User: The target is an HTH hxlR-type domain-containing protein from Bacillales: MKPEVRIVTISKQLSGRWTLPILLHIRTEGDRFSPLQKRLQISPSRLSSNLQSLINEGVLHHIRAEDRHHPLFPEYTLTDKGRFLKEAAHILSASEQQLNVGSLSQKAWNWPILMAIHHHCSRFNEIRGLLHTATPRILSTRLQELKEINIVSKTVVLHPTPASSYTLSQEAAPILRTANEDLLSIID

The starting design is a 64-residue minibinder: QSVEERYSSPAARDFYFRFAHYFTGDDFDAAEAVLREAEKDDDPEVQRALAILKPLLEKILGNQ

Co-folded model of the target and the binder:
Amino acid sequence: MKPEVRIVTISKQLSGRWTLPILLHIRTEGDRFSPLQKRLQISPSRLSSNLQSLINEGVLHHIRAEDRHHPLFPEYTLTDKGRFLKEAAHILSASEQQLNVGSLSQKAWNWPILMAIHHHCSRFNEIRGLLHTATPRILSTRLQELKEINIVSKTVVLHPTPASSYTLSQEAAPILRTANEDLLSIID
Amino acid sequence: QSVEERYSSPAARDFYFRFAHYFTGDDFDAAEAVLREAEKDDDPEVQRALAILKPLLEKILGNQ
Repeated sequence: MKPEVRIVTISKQLSGRWTLPILLHIRTEGDRFSPLQKRLQISPSRLSSNLQSLINEGVLHHIRAEDRHHPLFPEYTLTDKGRFLKEAAHILSASEQQLNVGSLSQKAWNWPILMAIHHHCSRFNEIRGLLHTATPRILSTRLQELKEINIVSKTVVLHPTPASSYTLSQEAAPILRTANEDLLSIID
Repeated sequence: QSVEERYSSPAARDFYFRFAHYFTGDDFDAAEAVLREAEKDDDPEVQRALAILKPLLEKILGNQ
């Protein structure tokens, strides 16, 4: 698998309203439901559904009641995949703090788009080709939003045929470079 | 070459710039509407521009 495809895949896996917060706040030794819920300040039903999704994806393991040996024994633990994604979550979280535009990971395509542009996909079709499941409408909306907050820049030409080109802004480019280097370091 | 050097027809220039405005703005529904309007125009320069511009949108929309 090409490195840029793997980094885009990781950034997709970390996308979602609660995925980064859960991975950042769950302790390496695991957690019980209620302490985790209180740290995240998330509704019980929303936490339950997000934890189930993470279990289904092989990120978390649920320890059944009969296998818990004391009242404080964890209910949820990280798998090997989960520990890896927690490291990646710290990398993206640090980048979000430096970009200072709020949580990009809450929306499904923000990080995948930025990683695609970092890897020199500058044309709409090139970006969509790397993301392949993003519709043109979703992609155009996200690119416009990223442009409005000055994370991406757009250049337009009318000849020889109409085209637009997306690049990381001058402010965002070094932050994405560091994030990409850090992700590559934990992949191998 | 500029659009004005490639097209002398006002209809062809109008079509080209309207399409380019929507297409580079990622408003592909509006760009498609402009193409559909141009398909009905008998102007040979409009049809020549259409042959160049239509494939650009088809790549975005996945049309065959």

Where does it sit?

Expert: It covers a helical patch of the target (F124, N125, R128, P136, S140) and neighboring strands (K154, V156, A163, S164, Y166) joined by the L158–P162 loop. Every structure and binding outcome here is computed, not measured.

User: Each variant builds on the baseline, the best design so far. Binder T24, in helix 1, touches target V156, P162 and A163, and its backbone bonds to K154. K59, in helix 3, grazes N125. What do T24V and K59H do to binding?

Expert: Nothing notable; predicted binding holds steady, and the baseline stays. V24 adds target L158 and H59 hydrogen-bonds to N125, without evident net benefit.

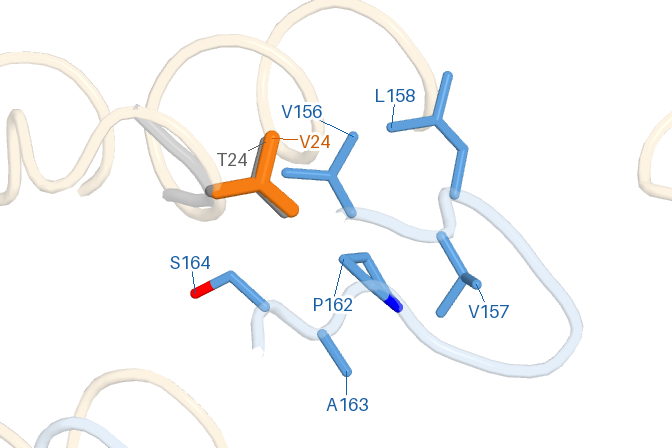
T24V beside target V156, L158 and P162, with the old side chain gray, the new orange and the target blue. Each close-up shows one of several predicted models, with close polar atoms joined by dashes; some don't hold up in repeat predictions, and the text doesn't count them.

User: Binder loop residue D26 touches target F124 and S140, pairs with K154 and hydrogen-bonds to Y166. N63, in the tail, has no lasting contact. Are D26E and N63F beneficial, detrimental or neutral?

Expert: Beneficial, by prediction, and both enter the baseline. E26 hydrogen-bonds to target S140 as well as Y166, while F63 stays off the target. Glutamate's longer reach may explain the gain, though neither swap is isolated.

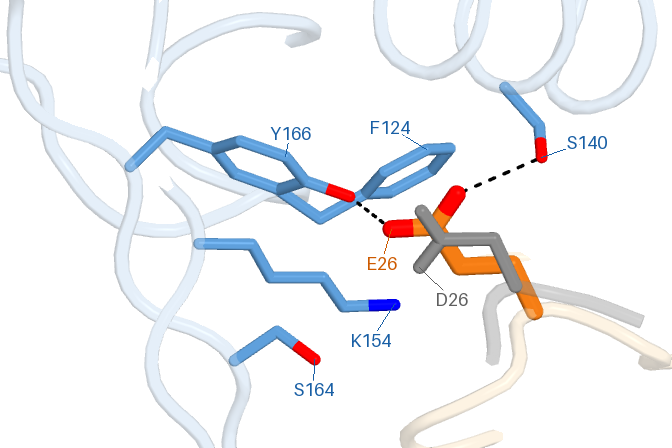
D26E among target F124, S140, K154 and Y166.

User: Binder F23, in helix 1, rests on target P162, and T24 still touches V156, P162 and A163. Does the F23Y, T24V variant lose affinity?

Expert: No, it is predicted to gain affinity and becomes the baseline. Y23 keeps target P162, and V24 adds L158. Valine plausibly suits this nonpolar patch, but it brought no gain alongside K59H, so the credit is uncertain.

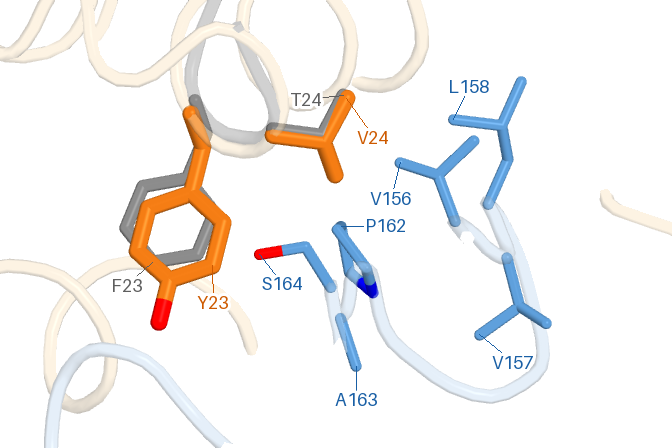
T24V and F23Y with target V156, L158, P162 and A163.

User: Binder Y23 lies against target P162, and the terminal Q64 against P136. Do Y23S and Q64M cost us anything?

Expert: Yes, much predicted binding is lost, and both are dropped. Neither new residue holds a contact, and binder V24 slips off target L158. Serine is probably too small to cover the proline.

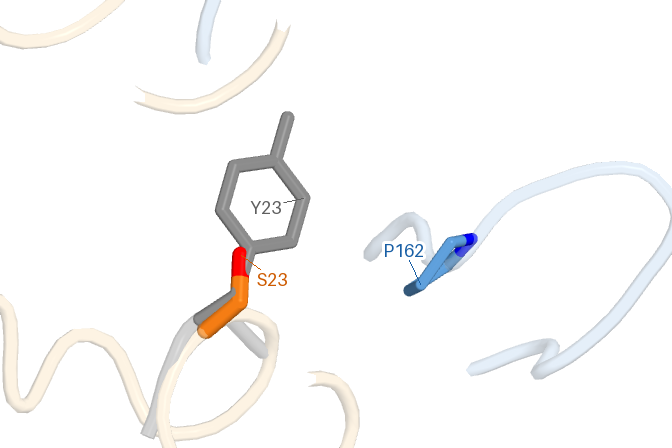
Y23S beside target P162.

User: Binder V24 touches target V156, L158, P162 and A163. In this baseline, E26 pairs with K154 and bonds to S140 and Y166. Tell me what V24T and E26D do to affinity.

Expert: They lower it in the model, so the baseline stands. T24 loses target L158, and D26 loses the S140 hydrogen bond. This suggests that nonpolar bulk at 24, reach at 26, or both are useful.

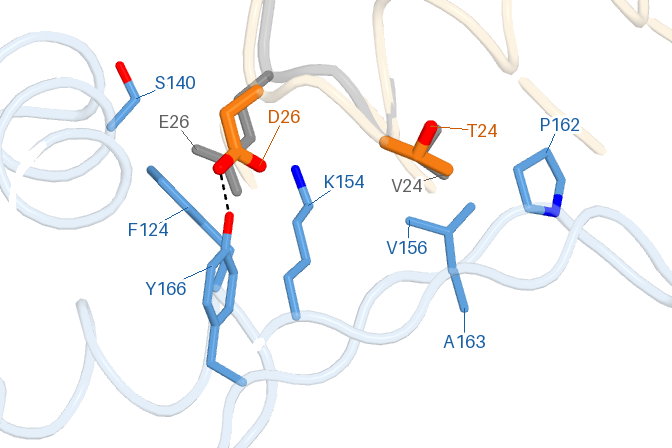
V24T and E26D with target S140, K154, V156 and P162.

User: Binder Y23 covers target P162, and E26 links S140, K154 and Y166. What do Y23Q and E26D do to binding?

Expert: They weaken predicted binding sharply and are discarded. The model cannot place the binder reliably, so new contacts are unknown. E26D did less harm in the previous pairing, hinting that the ring at 23 matters.

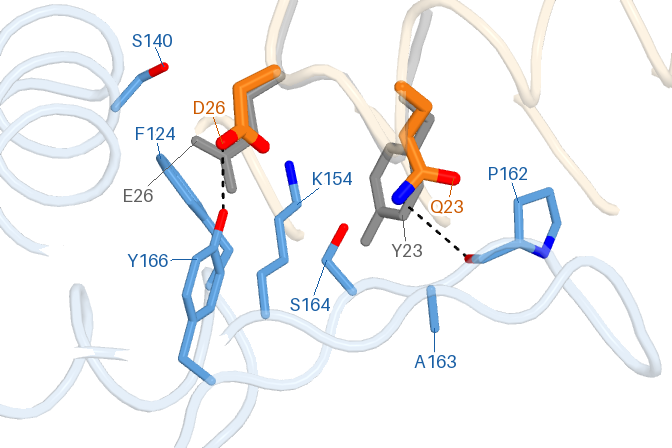
E26D and Y23Q with target S140, K154, P162 and Y166.

User: In binder helix 3, L56 touches target P162 and K59 grazes N125. Choose a label for L56F with K59T: beneficial, detrimental or neutral.

Expert: Detrimental, as modelled, so neither is kept. F56 touches target T161 and P162, and T59 meets N125. These added contacts don't explain the decline.

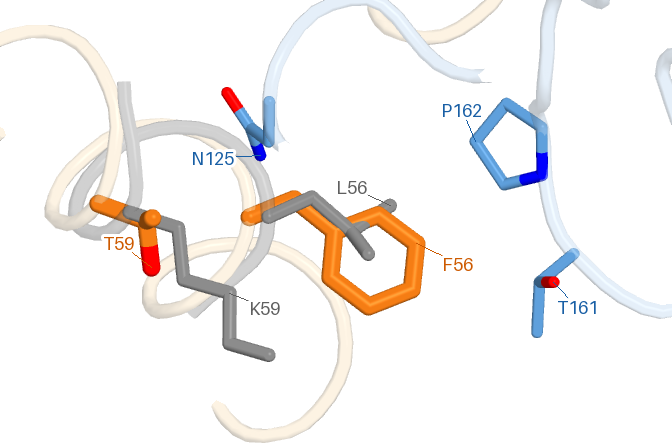
L56F and K59T near target N125, T161 and P162.

User: Binder L53, also in helix 3, touches target P162, and Q64 touches P136. Does the L53D, Q64N variant lose affinity?

Expert: Yes, predicted affinity falls, and the baseline stays. Both positions lose their contacts, and binder L56 leaves target P162. A charged aspartate probably fits poorly in the nonpolar cluster around that proline.

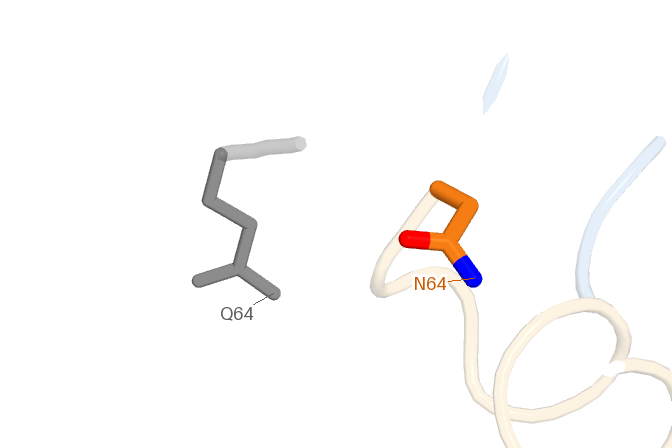
Q64N, with the old binder laid onto the new pose and no target residue near enough to draw.

User: Binder R6, in an early loop, hydrogen-bonds to the backbone of target P160, while E26 pairs with K154. Do R6Y and E26Q cost any binding?

Expert: Yes, the predicted loss is large, and both are set aside. Y6 touches target H159 but lacks the P160 bond. Q26 bonds to S164 and Y166 but, being neutral, forms no salt bridge. Either loss could be responsible.

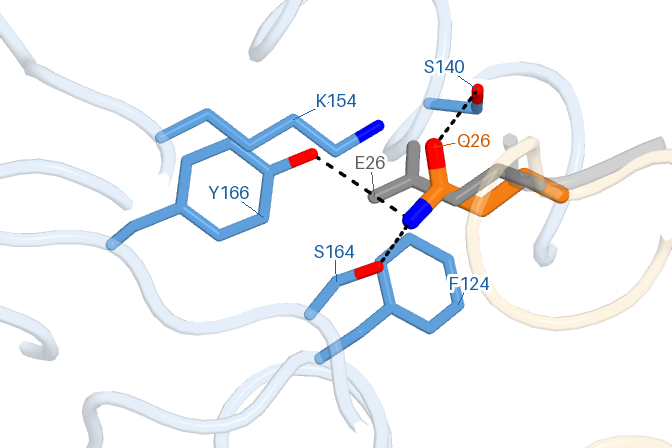
E26Q among target S140, K154, S164 and Y166.

User: Binder E26 links target S140, K154 and Y166, and F28, in helix 2, lies against F124 and P136. Tell me what E26L and F28E do to affinity.

Expert: They lower predicted affinity greatly, leaving no trustworthy pose, and are dropped. The likely problem is a double mismatch: a greasy side chain facing polar partners, and a charge facing nonpolar rings.

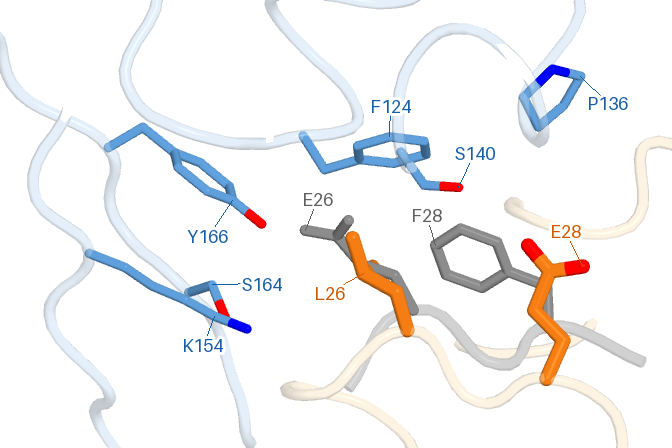
E26L and F28E with target F124, P136, K154 and Y166.

User: Binder V24 fills the patch around target V156 and L158, and L61, in helix 3, just brushes P136. What do V24S and L61E do?

Expert: They weaken computed binding severely, so the baseline stands. S24 keeps target V156 and the backbone bond to K154, but loses L158, P162 and A163. E61 gains a backbone bond to R128. Serine probably leaves the patch underfilled.

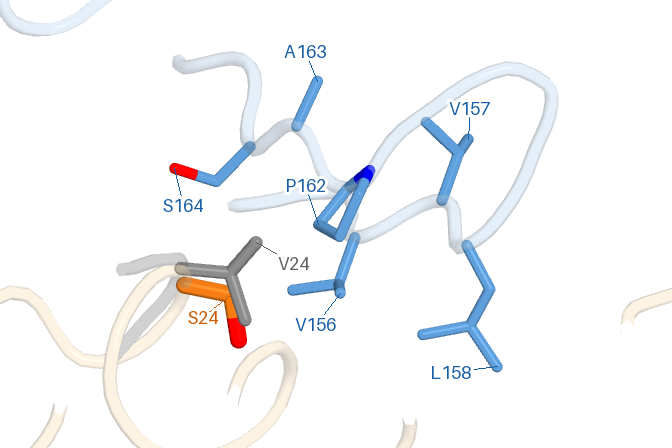
V24S beside target V156, L158, P162 and A163.

User: Binder E26 bonds to target S140, K154 and Y166, and I52, in helix 3, skims T161. Are E26L and I52L beneficial, detrimental or neutral?

Expert: Detrimental in the prediction, and neither is kept. L52 settles against target T161, and L26 still touches F124 and S140 but cannot make glutamate's polar bonds. The drop is milder than with F28E, suggesting that F28 matters too.

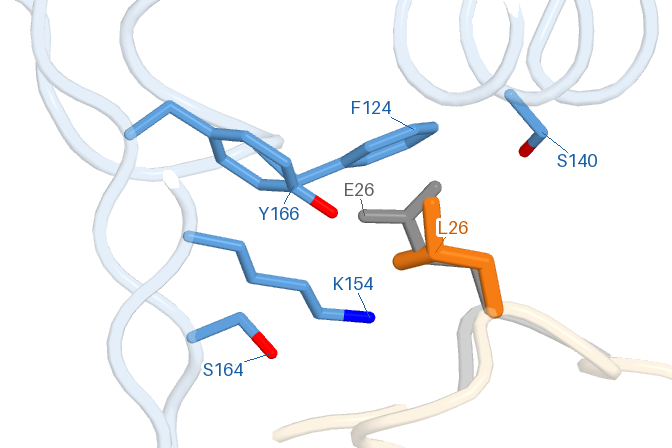
E26L among target F124, S140, K154 and Y166.

User: Binder H21, in helix 1, has no lasting contact, and I60, in helix 3, touches target F124 and P136. Does the H21L, I60T variant lose affinity?

Expert: No, it gains predicted affinity and becomes the baseline. L21 reaches target L158. T60 keeps F124 and bonds to N125 and, through its backbone, R128. Binder Y23 also bonds to N125, and E26 to S164. Either the added nonpolar cover or the polar network could help.

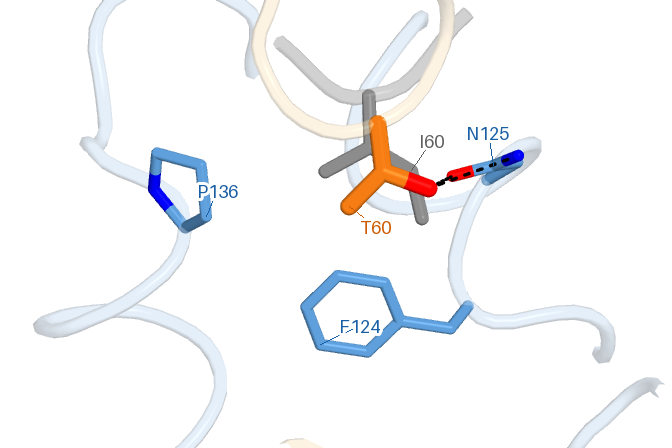
I60T near target F124, N125 and P136.

User: In binder helix 1, F17 touches target L158, while Y23 covers P162 and bonds to N125. Do F17M and Y23I cost us anything?

Expert: Yes, modelled binding falls steeply, and both are dropped. M17 hardly reaches target L158. I23 keeps P162, but the N125 bonds from positions 23 and 60 vanish. Nonpolar bulk may not substitute for these aromatic rings.

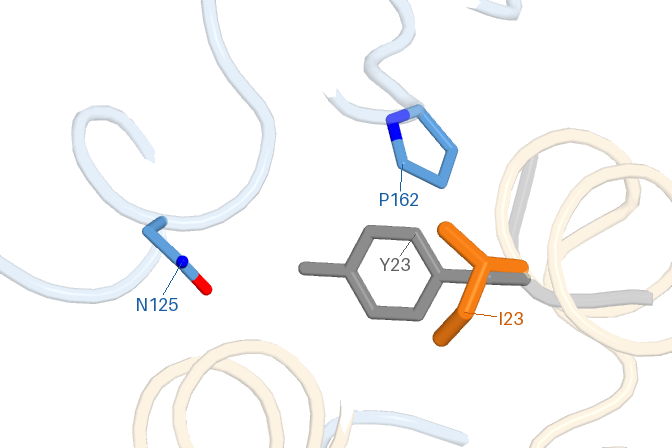
Y23I beside target N125 and P162.

User: Binder I52 skims target T161, and T60 touches F124 and bonds to N125 and R128. Tell me what I52A and T60I do to affinity.

Expert: They leave predicted affinity about unchanged, and the baseline stays. A52 sits clear of the target, while I60 trades the N125 bond for contact with P136. The two may roughly balance.

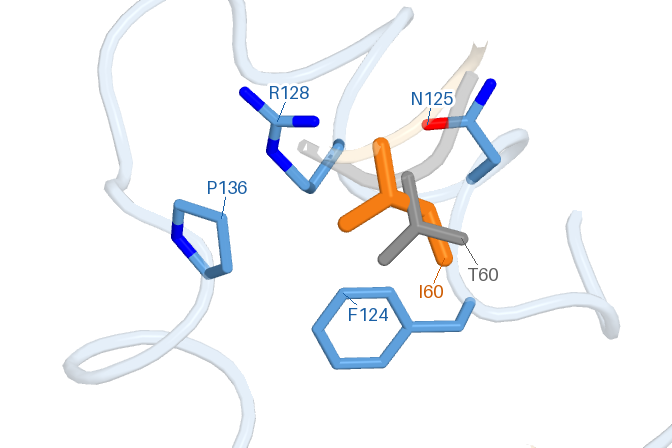
T60I with target F124, N125, R128 and P136.

User: Binder F17 rests against target L158, and T60 bonds to N125. What do F17Y and T60I do to binding?

Expert: Nothing notable is predicted, so the baseline remains. Y17 keeps a ring on target L158, and I60 touches F124, N125 and P136. Tolerating isoleucine again hints that H21L drove the earlier gain, though no variant isolates it.

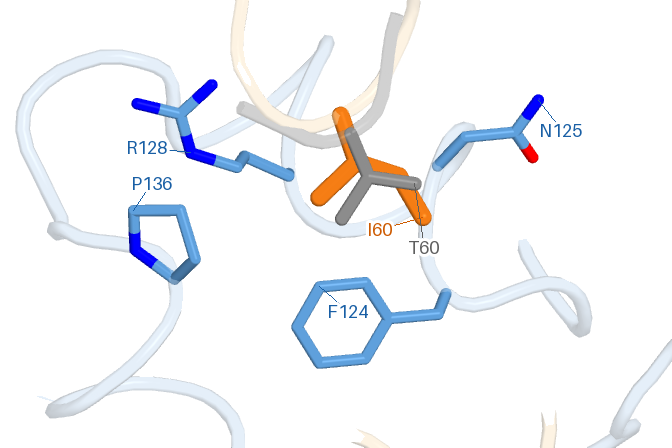
T60I near target F124, N125, R128 and P136.

User: Binder V24 touches target V156, L158, P162 and A163, and E26 bonds to S140, K154, S164 and Y166. Label V24A with E26D: beneficial, detrimental or neutral?

Expert: Strongly detrimental, by prediction, and neither is kept. A24 retains only target V156 and the backbone bond to K154. D26 loses the S140 and S164 hydrogen bonds, and binder L21 leaves L158. Both side chains are probably too short.

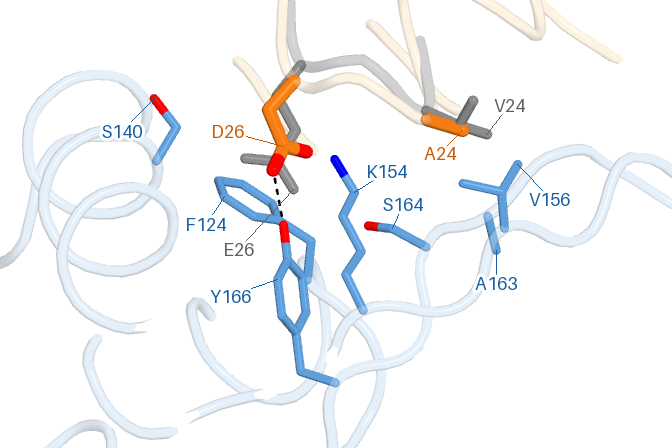
E26D and V24A with target S140, K154, V156 and Y166.

User: Which design is best overall, and what does this target want?

Expert: The best carries H21L, F23Y, T24V, D26E, I60T and N63F, and is predicted to bind far better than the start: QSVEERYSSPAARDFYFRFALYYVGEDFDAAEAVLREAEKDDDPEVQRALAILKPLLEKTLGFQ

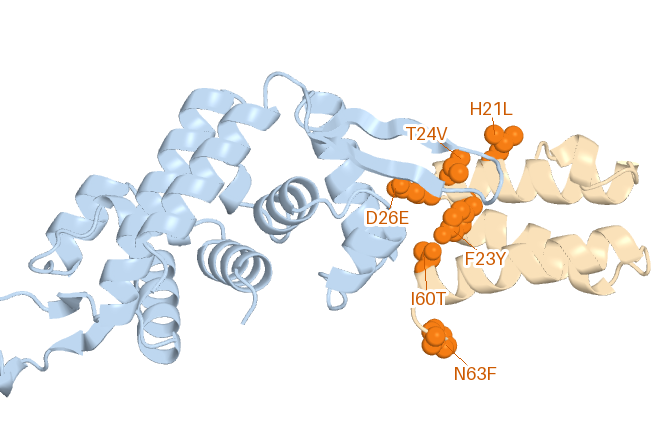
The final complex, target pale blue and binder pale orange, with side chains changed from the start as orange spheres.

The predictions favor a nonpolar cradle for the target's L158–P162 loop: aromatic rings at binder 17 and 23, valine at 24, and leucines at 21, 53 and 56. Binder R6 and Y16 hydrogen-bond to that loop's backbone.

At binder 26 they favor glutamate, which has the charge for target K154 and the reach for S140, S164 and Y166. Binder F28 covers target F124 and P136, while position 60 accepts threonine or isoleucine.

Since the swaps come in pairs, individual effects remain inferences. The predictions argue against shrinking 24, removing the ring at 23, shortening or neutralizing 26, and putting acidic side chains at 28 or 53.